# Mutating a nanobody against the hydrogenase maturation factor HypA

The starting design is a 118-residue nanobody that lays its CDR3 along a strand of bacterial HypA and against the neighbouring helix.

Target sequence: MHEWALAETIIKTSINLTQEKNLSRVKEVYLKIGEIQQIDLEVFDFALKELSKGTILENAKFNFEMFPALLHCNSCGYQWSYKDSLDKLSGEEKEAIHFIPETIHVYIRCPKCGSPDFDIKEGRGVWIKDIK

Starting nanobody: QVQLVESGGGLVQAGGSLRLSCAASRSSYTVDIMGWYRQAPGKQRELVADIKSDGSTNYADSVKGRFTIARDNAKNTAYLQMNSLKPEDTAVYYCNARLKGPVNVILWGQGTQVTVSS

Modelled complex:
């Protein structure tokens, strides 16, 4: 569902970037996807292909790269990987985060000081890395 | 829209200094990270230095103590002061910016030749 809205924004932005680079043809679009986004890549890829029809991107290959999430404690400054915290959670807690990503602040605590007050330093968003 | 605007570079003798600058702007975007990568002929592009909006910096080991990166957040401009230049620093230097907005984007400059003669 939300994959389509995101795909539309990416297609529009990619067309603009293509024009700024004065490319007459686009072969490949490189996308980085944050681990926390939990995007359904099959739905996303399908949406990108459908929305690219009739545009300069129509025959472009979309390449996906996942990037890890890093957390930062606002209380003590400790940094740790989201994966390490996730591995300690139950299957039910993982599913809750899968459906409602904002619930990470409910289930995850700083492993050094126990604080619930942390930021996601890396691992959010979808980035257009390059267009060729 | 505007690409990254790079300036600086050129030919300098070993032991000399150069200053690179890079300005980034894009409507409805904020500039998260700015920095430089360099690429010598036949080698891979490597990170030289970057700087986040909060002022935190990251340097390649090969340039620590010789290069200083700074940024002016009001102008969305980064500066790379390169001191004690060595022939090994000879490369094309590419400005790189990570911008956050409606869809996050990574932008590259066109590259600036830096040549250090012995």
């Amino acid at each position: 569902m939300h994959e389509w809205a995101l795909a539309e924004t990416i297609i529009k932005t990619s067309i603009n970037l293509t024009q700024e680079k004065n490319l007459s043809r686009v072969k490949e679009v490189y996308l980085k996807i944050g681990e926390i986004q939990q995007i359904d890549l099959e739905v996303f890829d399908f949406a990108l292909k459908e929305l690219s029809k009739g545009t300069i991107l129509e025959n472009a290959k979309f390449n996906f790269e996942m990037f890890p999430a890093l957390l930062h404690c606002n209380s003590c400054g400790y940094q740790w990987s989201y994966k390490d915290s996730l591995d300690k959670l139950s299957g039910e807690e993982k599913e809750a985060i899968h459906f409602i990503p904002e619930t990470i602040h409910v289930y995850i605590r700083c492993p050094k000081c126990g604080s619930p007050d942390f930021d996601i330093k890396e691992g959010r968003g979808v980035w257009i890395k390059d267009i060729k | 829209q505007v690409q990254l605007v790079e300036s600086g570079g050129g030919l300098v003798q070993a032991g000399g200094s150069l200053r690179l600058s890079c300005a980034a702007s894009r409507s409805s975007y904020t500039v998260d990270i700015m920095g430089w990568y360099r690429q010598a002929p036949g080698k891979q592009r490597e990170l030289v230095a970057d700087i986040k909006s909060d002022g935190s910096t990251n340097y390649a080991d090969s340039v620590k103590g010789r290069f200083t990166i700074a940024r002016d957040n009001a102008k969305n401009t980064a500066y790379l002061q390169m001191n004690s230049l060595k022939p090994e620093d000879t490369a094309v230097y590419y400005c790189n910016a990570r911008l956050k907005g409606p869809v996050n984007v990574i932008l590259w400059g066109q590259g600036t030749q830096v040549t250090v003669s012995s």

Numbering is sequential along each chain, without an antibody scheme. The nanobody's Asn104 and Ile106 make backbone hydrogen bonds to HypA's Ile128. Its Val103 and Val105 face the helix, while Arg98, Lys100, Asn104 and Ile106 gather around HypA's Trp127. All structures and binding outcomes here are computed, and none has been measured.

## 1. Positions 102 and 104

With tyrosine in place of Pro102 and aspartate in place of Asn104, the nanobody is expected to be a much weaker binder. Pro102 only grazed HypA's Thr9, whereas Asn104 lay against the target's Trp127. The mutant has no reliable pose, so either mutation could be responsible.

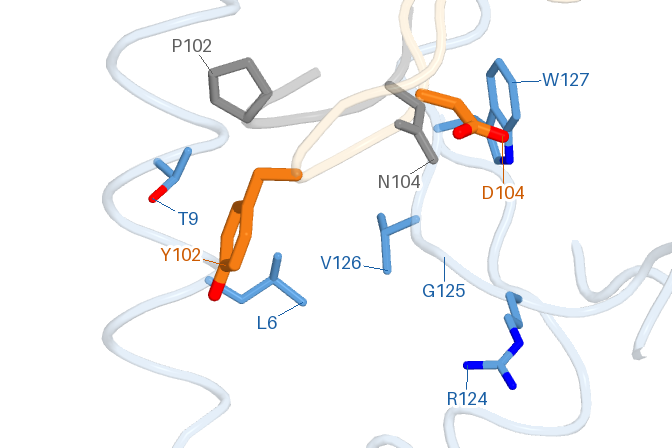
Pro102Tyr and Asn104Asp overlaid on the earlier pose near HypA's Thr9 and Trp127, with old side chains gray, new ones orange and target residues blue. In every panel, a dashed line is a polar contact in that particular model; the discussion ignores those that don't recur across predictions.

## 2. Positions 103 and 105

Isoleucine in place of both Val103 and Val105 is predicted to improve binding. Ile103 keeps HypA's Thr9, Ile10, Thr13 and Ile128 and also reaches Val126; Ile105 still meets Leu17 and Ile128. The extra carbons probably fill the space between helix and strand more fully. Both mutations carry forward.

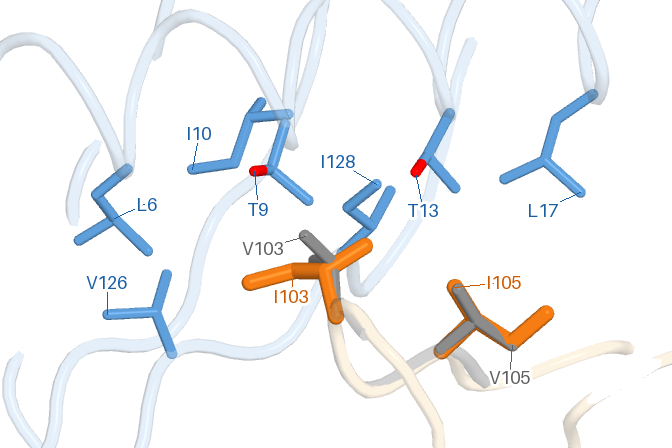
Val103Ile and Val105Ile among HypA's Thr9, Ile10, Thr13, Leu17, Val126 and Ile128.

## 3. Positions 29 and 98

For threonine in place of Tyr29 and glutamate in place of Arg98, the predicted effect is strongly negative. Tyr29 brushed HypA's Thr13, and Arg98 rested on Trp127 near the like charge of the target's Lys32. Glutamate should ease that repulsion, yet no credible pose emerges, and the contacts do not explain why.

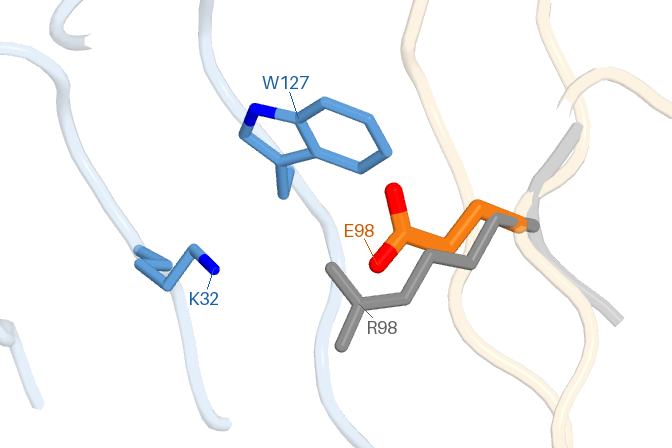
Arg98Glu beside HypA's Lys32 and Trp127.

## 4. Positions 29, 102 and 104

Glutamine in place of Tyr29, with leucine in place of both Pro102 and Asn104, is far inferior by the score. The complex cannot be modelled with confidence. Only Asn104 had substantial contacts, with HypA's Trp127 and Ile128, making its loss a plausible but unproven cause.

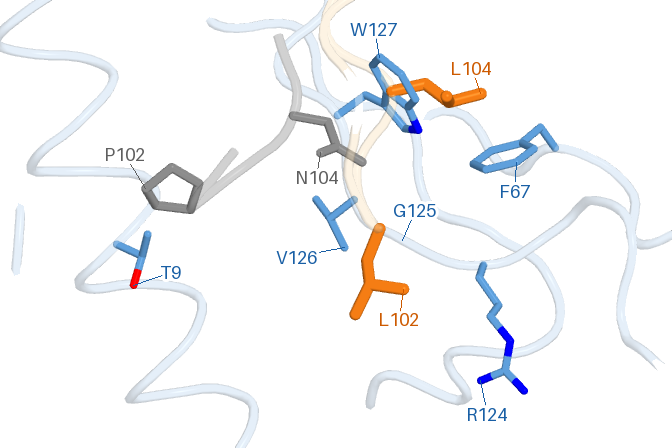
Asn104Leu and Pro102Leu overlaid on the earlier pose near HypA's Thr9, Val126 and Trp127.

## 5. Positions 26 and 99

Histidine in place of Arg26 and isoleucine in place of Leu99 are predicted to impair binding severely, leaving no dependable pose. Arg26 formed a salt bridge with HypA's Glu20, which a shorter, mostly neutral histidine is unlikely to preserve. Leu99 hardly met the target's Trp127, but may help shape the loop.

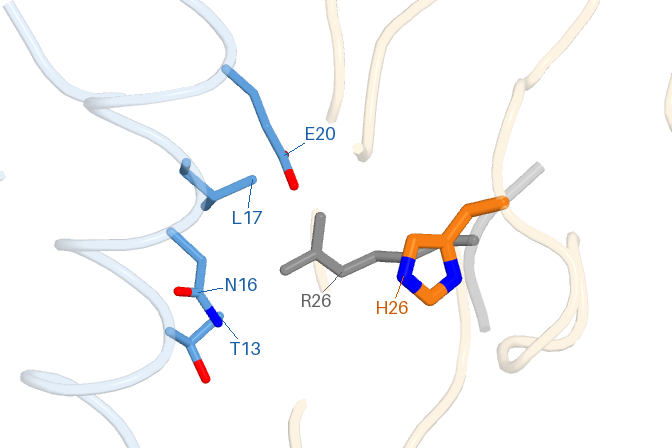
Arg26His overlaid on the earlier pose near HypA's Asn16, Leu17 and Glu20.

## 6. Positions 99 and 106

Valine in place of Leu99 and proline in place of Ile106 give what is expected to be a far weaker binder, with its placement unresolved. Ile106 contacted HypA's Trp127 and Lys129 and paired with the backbone of Ile128. Proline lacks an amide hydrogen and could disrupt that pairing, though the mutation at the peripheral Leu99 may also matter.

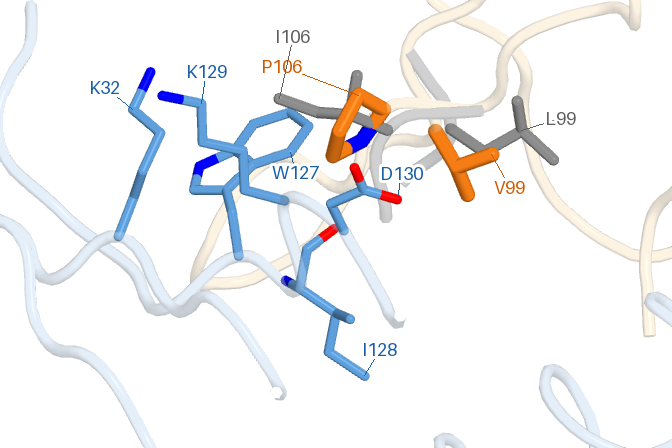
Ile106Pro and Leu99Val overlaid on the earlier pose along HypA's Trp127, Ile128 and Lys129.

## 7. Positions 102, 104 and 106

This mutant has leucine in place of Pro102, lysine in place of Asn104 and tyrosine in place of Ile106, and the predicted effect is sharply negative. No trustworthy pose remains. Both residues that paired with HypA's Ile128 are enlarged, possibly crowding the target's Trp127.

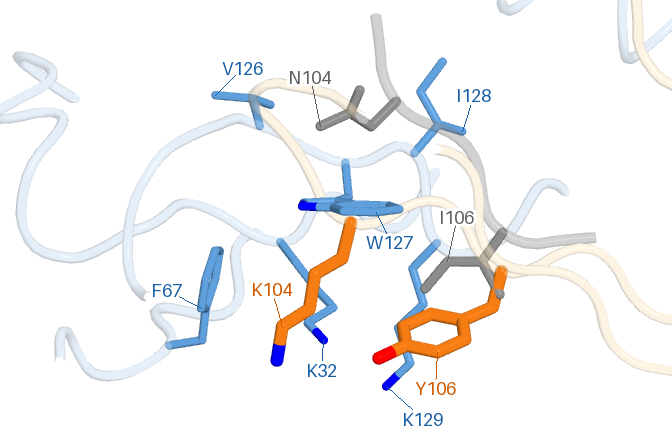
Ile106Tyr and Asn104Lys overlaid on the earlier pose around HypA's Trp127, Ile128 and Lys129.

## 8. Positions 103, 105 and 106

Asparagine in place of Ile103, methionine in place of Ile105 and tyrosine in place of Ile106 are together far inferior by the score, and the pose is uncertain. All three isoleucines packed against HypA. Their branched side chains favor an extended backbone, and a polar amide seems ill suited to the target's Ile10 and Ile128.

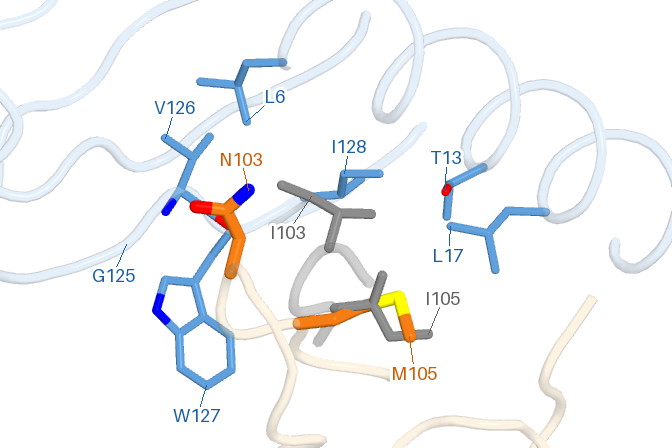
Ile103Asn and Ile105Met overlaid on the earlier pose near HypA's Thr13, Leu17 and Ile128.

## 9. Positions 99, 103 and 107

Alanine in place of Leu99, leucine in place of Ile103 and glutamate in place of Leu107 are predicted to impair binding greatly. There is no convincing pose to inspect. Leucine may fit between HypA's helix and strand less well than isoleucine, and Leu107, which skimmed the target's Leu17, gives way to a charge.

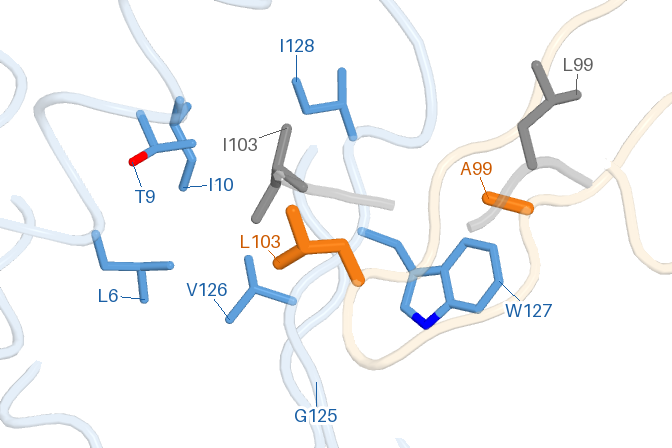
Ile103Leu and Leu99Ala overlaid on the earlier pose near HypA's Thr9, Ile10, Trp127 and Ile128.

## 10. Positions 98, 102 and 104

With tyrosine in place of Arg98, threonine in place of Pro102 and isoleucine in place of Asn104, a much weaker binder is expected. Removing the charge near HypA's Lys32 does not secure a reliable pose. Asn104 is again among the losses, suggesting that its small, neutral amide suits the spot beside the target's Trp127.

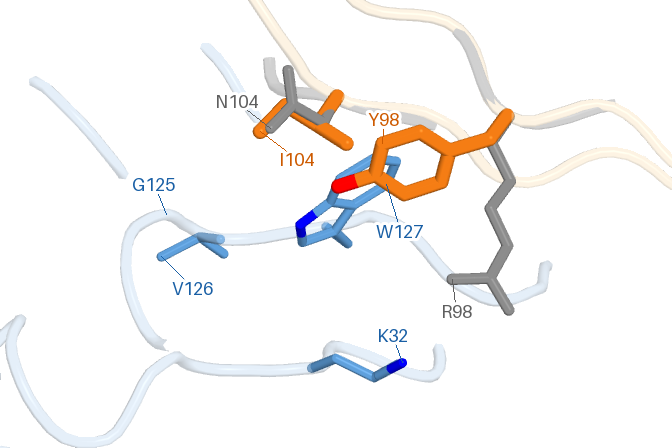
Asn104Ile and Arg98Tyr overlaid on the earlier pose near HypA's Lys32 and Trp127.

## 11. Positions 34, 98 and 102

For leucine in place of Met34, glutamate in place of Arg98 and phenylalanine in place of Pro102, the predicted effect is positive. Phe102 packs against HypA's Leu6 and Thr9, where proline scarcely reached. Glu98 keeps the Trp127 contact without repelling Lys32, and position 34 stays off the interface.

The loop also adjusts: Asn104 gains a backbone hydrogen bond to HypA's Val126 as Ile103 loses contact with it, and Ile105 trades Ile128 for Thr13. Glu98 also appeared in mutant 3, so its companions evidently matter. All three mutations carry forward, with the credit undivided.

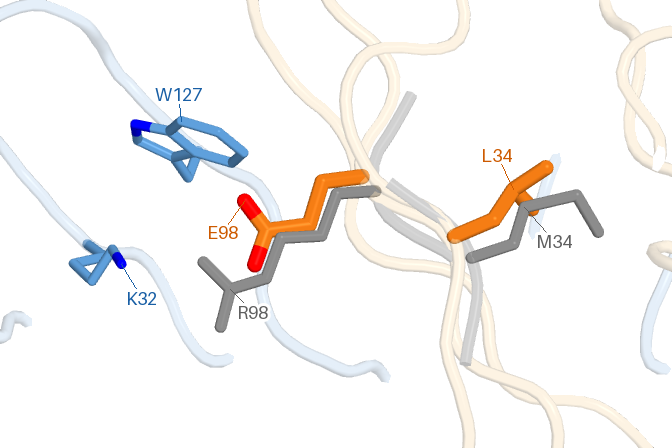
Arg98Glu and Met34Leu, with HypA's Lys32 and Trp127.

## 12. Positions 29 and 100

Phenylalanine in place of Tyr29 and leucine in place of Lys100 are superior by the score. Leu100 lies on HypA's Trp127 as lysine did, and an uncharged side chain probably suits the indole ring near Lys32. Phe29 makes no lasting contact. Elsewhere, Phe102 extends to the target's Ala5, and the nanobody's Gln3 leaves Glu20. This becomes the best design so far.

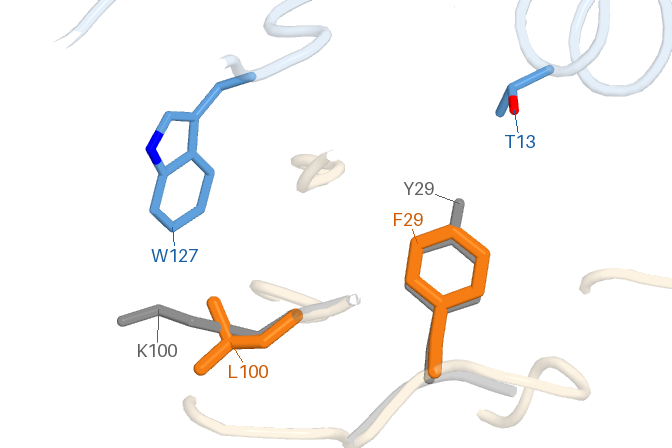
Lys100Leu and Tyr29Phe, with HypA's Trp127 and Thr13.

## 13. Positions 26 and 98

Histidine in place of Arg26 and valine in place of Glu98 are predicted to impair binding. The salt bridge to HypA's Glu20 disappears, and Ile105 loses the target's Leu17. Val98 still touches Trp127, so the missing bridge is the more visible cost, although the mutations are not separated.

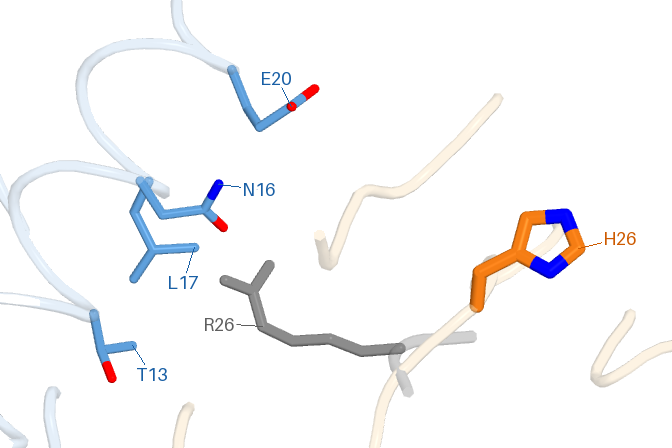
Arg26His beside HypA's Asn16, Leu17 and Glu20.

## 14. Positions 100, 102 and 106

Glutamate in place of Leu100, asparagine in place of Phe102 and valine in place of Ile106 have a strongly negative predicted effect. Positions 100 and 106 both let go of HypA's Trp127, and Asn102 leaves the helix. Val106 retains the backbone pairing and Lys129 contact. The nanobody's Trp108 now hydrogen-bonds to the Lys129 backbone and Gln3 returns to Glu20, apparently too little to offset the lost hydrophobic packing.

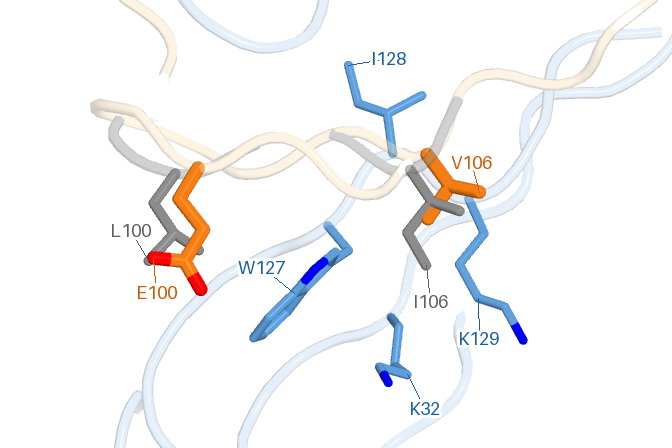
Ile106Val and Leu100Glu near HypA's Lys32, Trp127 and Lys129.

## 15. Positions 102 and 106

Aspartate in place of Phe102 and threonine in place of Ile106 yield a design expected to be a weaker binder. Thr106 keeps the backbone pairing and hydrogen-bonds to HypA's Lys129, which also gains a salt bridge from Glu98. However, Asp102 leaves the helix, and positions 98, 100 and 106 all lose the target's Trp127. Again, polar gains seem not to repay lost packing.

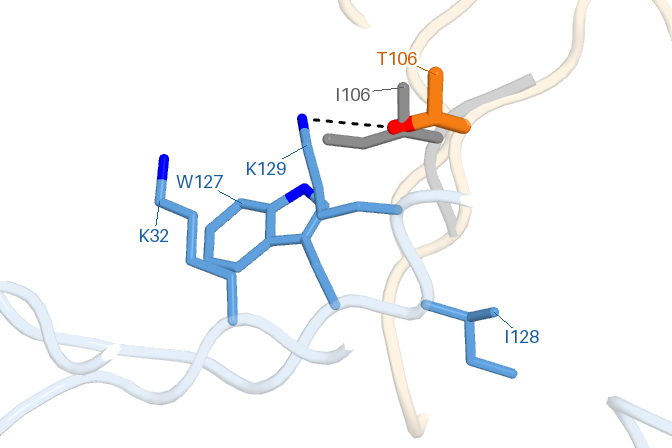
Ile106Thr near HypA's Trp127, Ile128 and Lys129.

## 16. Positions 100 and 104

Tryptophan in place of Leu100 and glutamate in place of Asn104 are far inferior to the best design so far by the score. Both original residues touched HypA's Trp127, and Asn104 paired with the backbone of Val126 and Ile128. Added bulk or charge may disturb this arrangement, but the pose is too uncertain to tell.

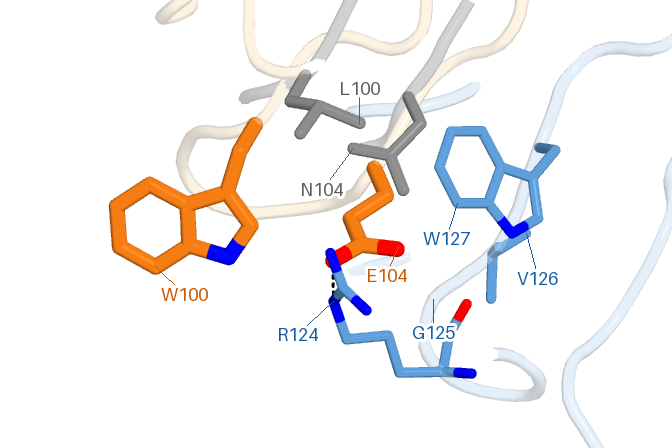
Asn104Glu and Leu100Trp overlaid on the earlier pose near HypA's Val126 and Trp127.

## The final design and what HypA wants

The best overall is mutant 12, which includes the mutations of mutants 2 and 11. It has a confidently modelled interface and is expected to be a much stronger binder than the starting design.

Final nanobody: QVQLVESGGGLVQAGGSLRLSCAASRSSFTVDILGWYRQAPGKQRELVADIKSDGSTNYADSVKGRFTIARDNAKNTAYLQMNSLKPEDTAVYYCNAELLGFINIILWGQGTQVTVSS

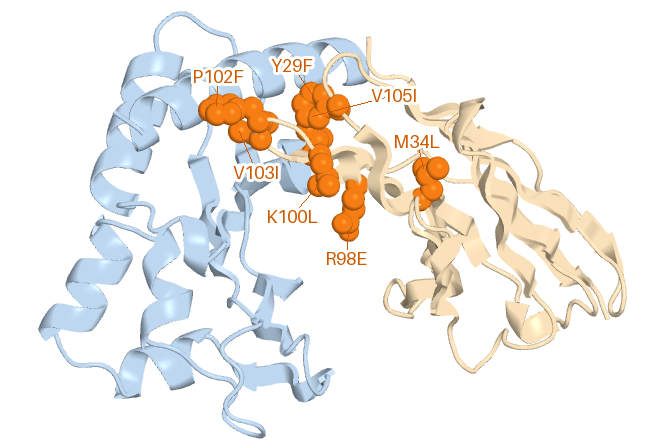
The final complex, with HypA pale blue, the nanobody pale orange and side chains that differ from the start as orange spheres.

The predictions favor a CDR3 whose backbone pairs with HypA's Val126 and Ile128 through positions 104 and 106. Facing the target's helix, they favor phenylalanine at 102 over Ala5, Leu6 and Thr9, isoleucine at 103 against Thr9, Ile10 and Thr13, and isoleucine at 105 against Thr13 and Leu17. HypA's Trp127 is best covered by the nanobody's Glu98, Leu100, Asn104 and Ile106, without a positive charge at 98 next to the target's Lys32. Arg26 supplies the salt bridge to HypA's Glu20.

They disfavor small polar or acidic residues at 102, proline in the paired strand, and exchanging Trp127 packing for polar contacts with Lys129. Every mutant that replaces Arg26, Leu99, Asn104 or Ile106 is predicted to bind less well, so these are best kept, although none was changed alone.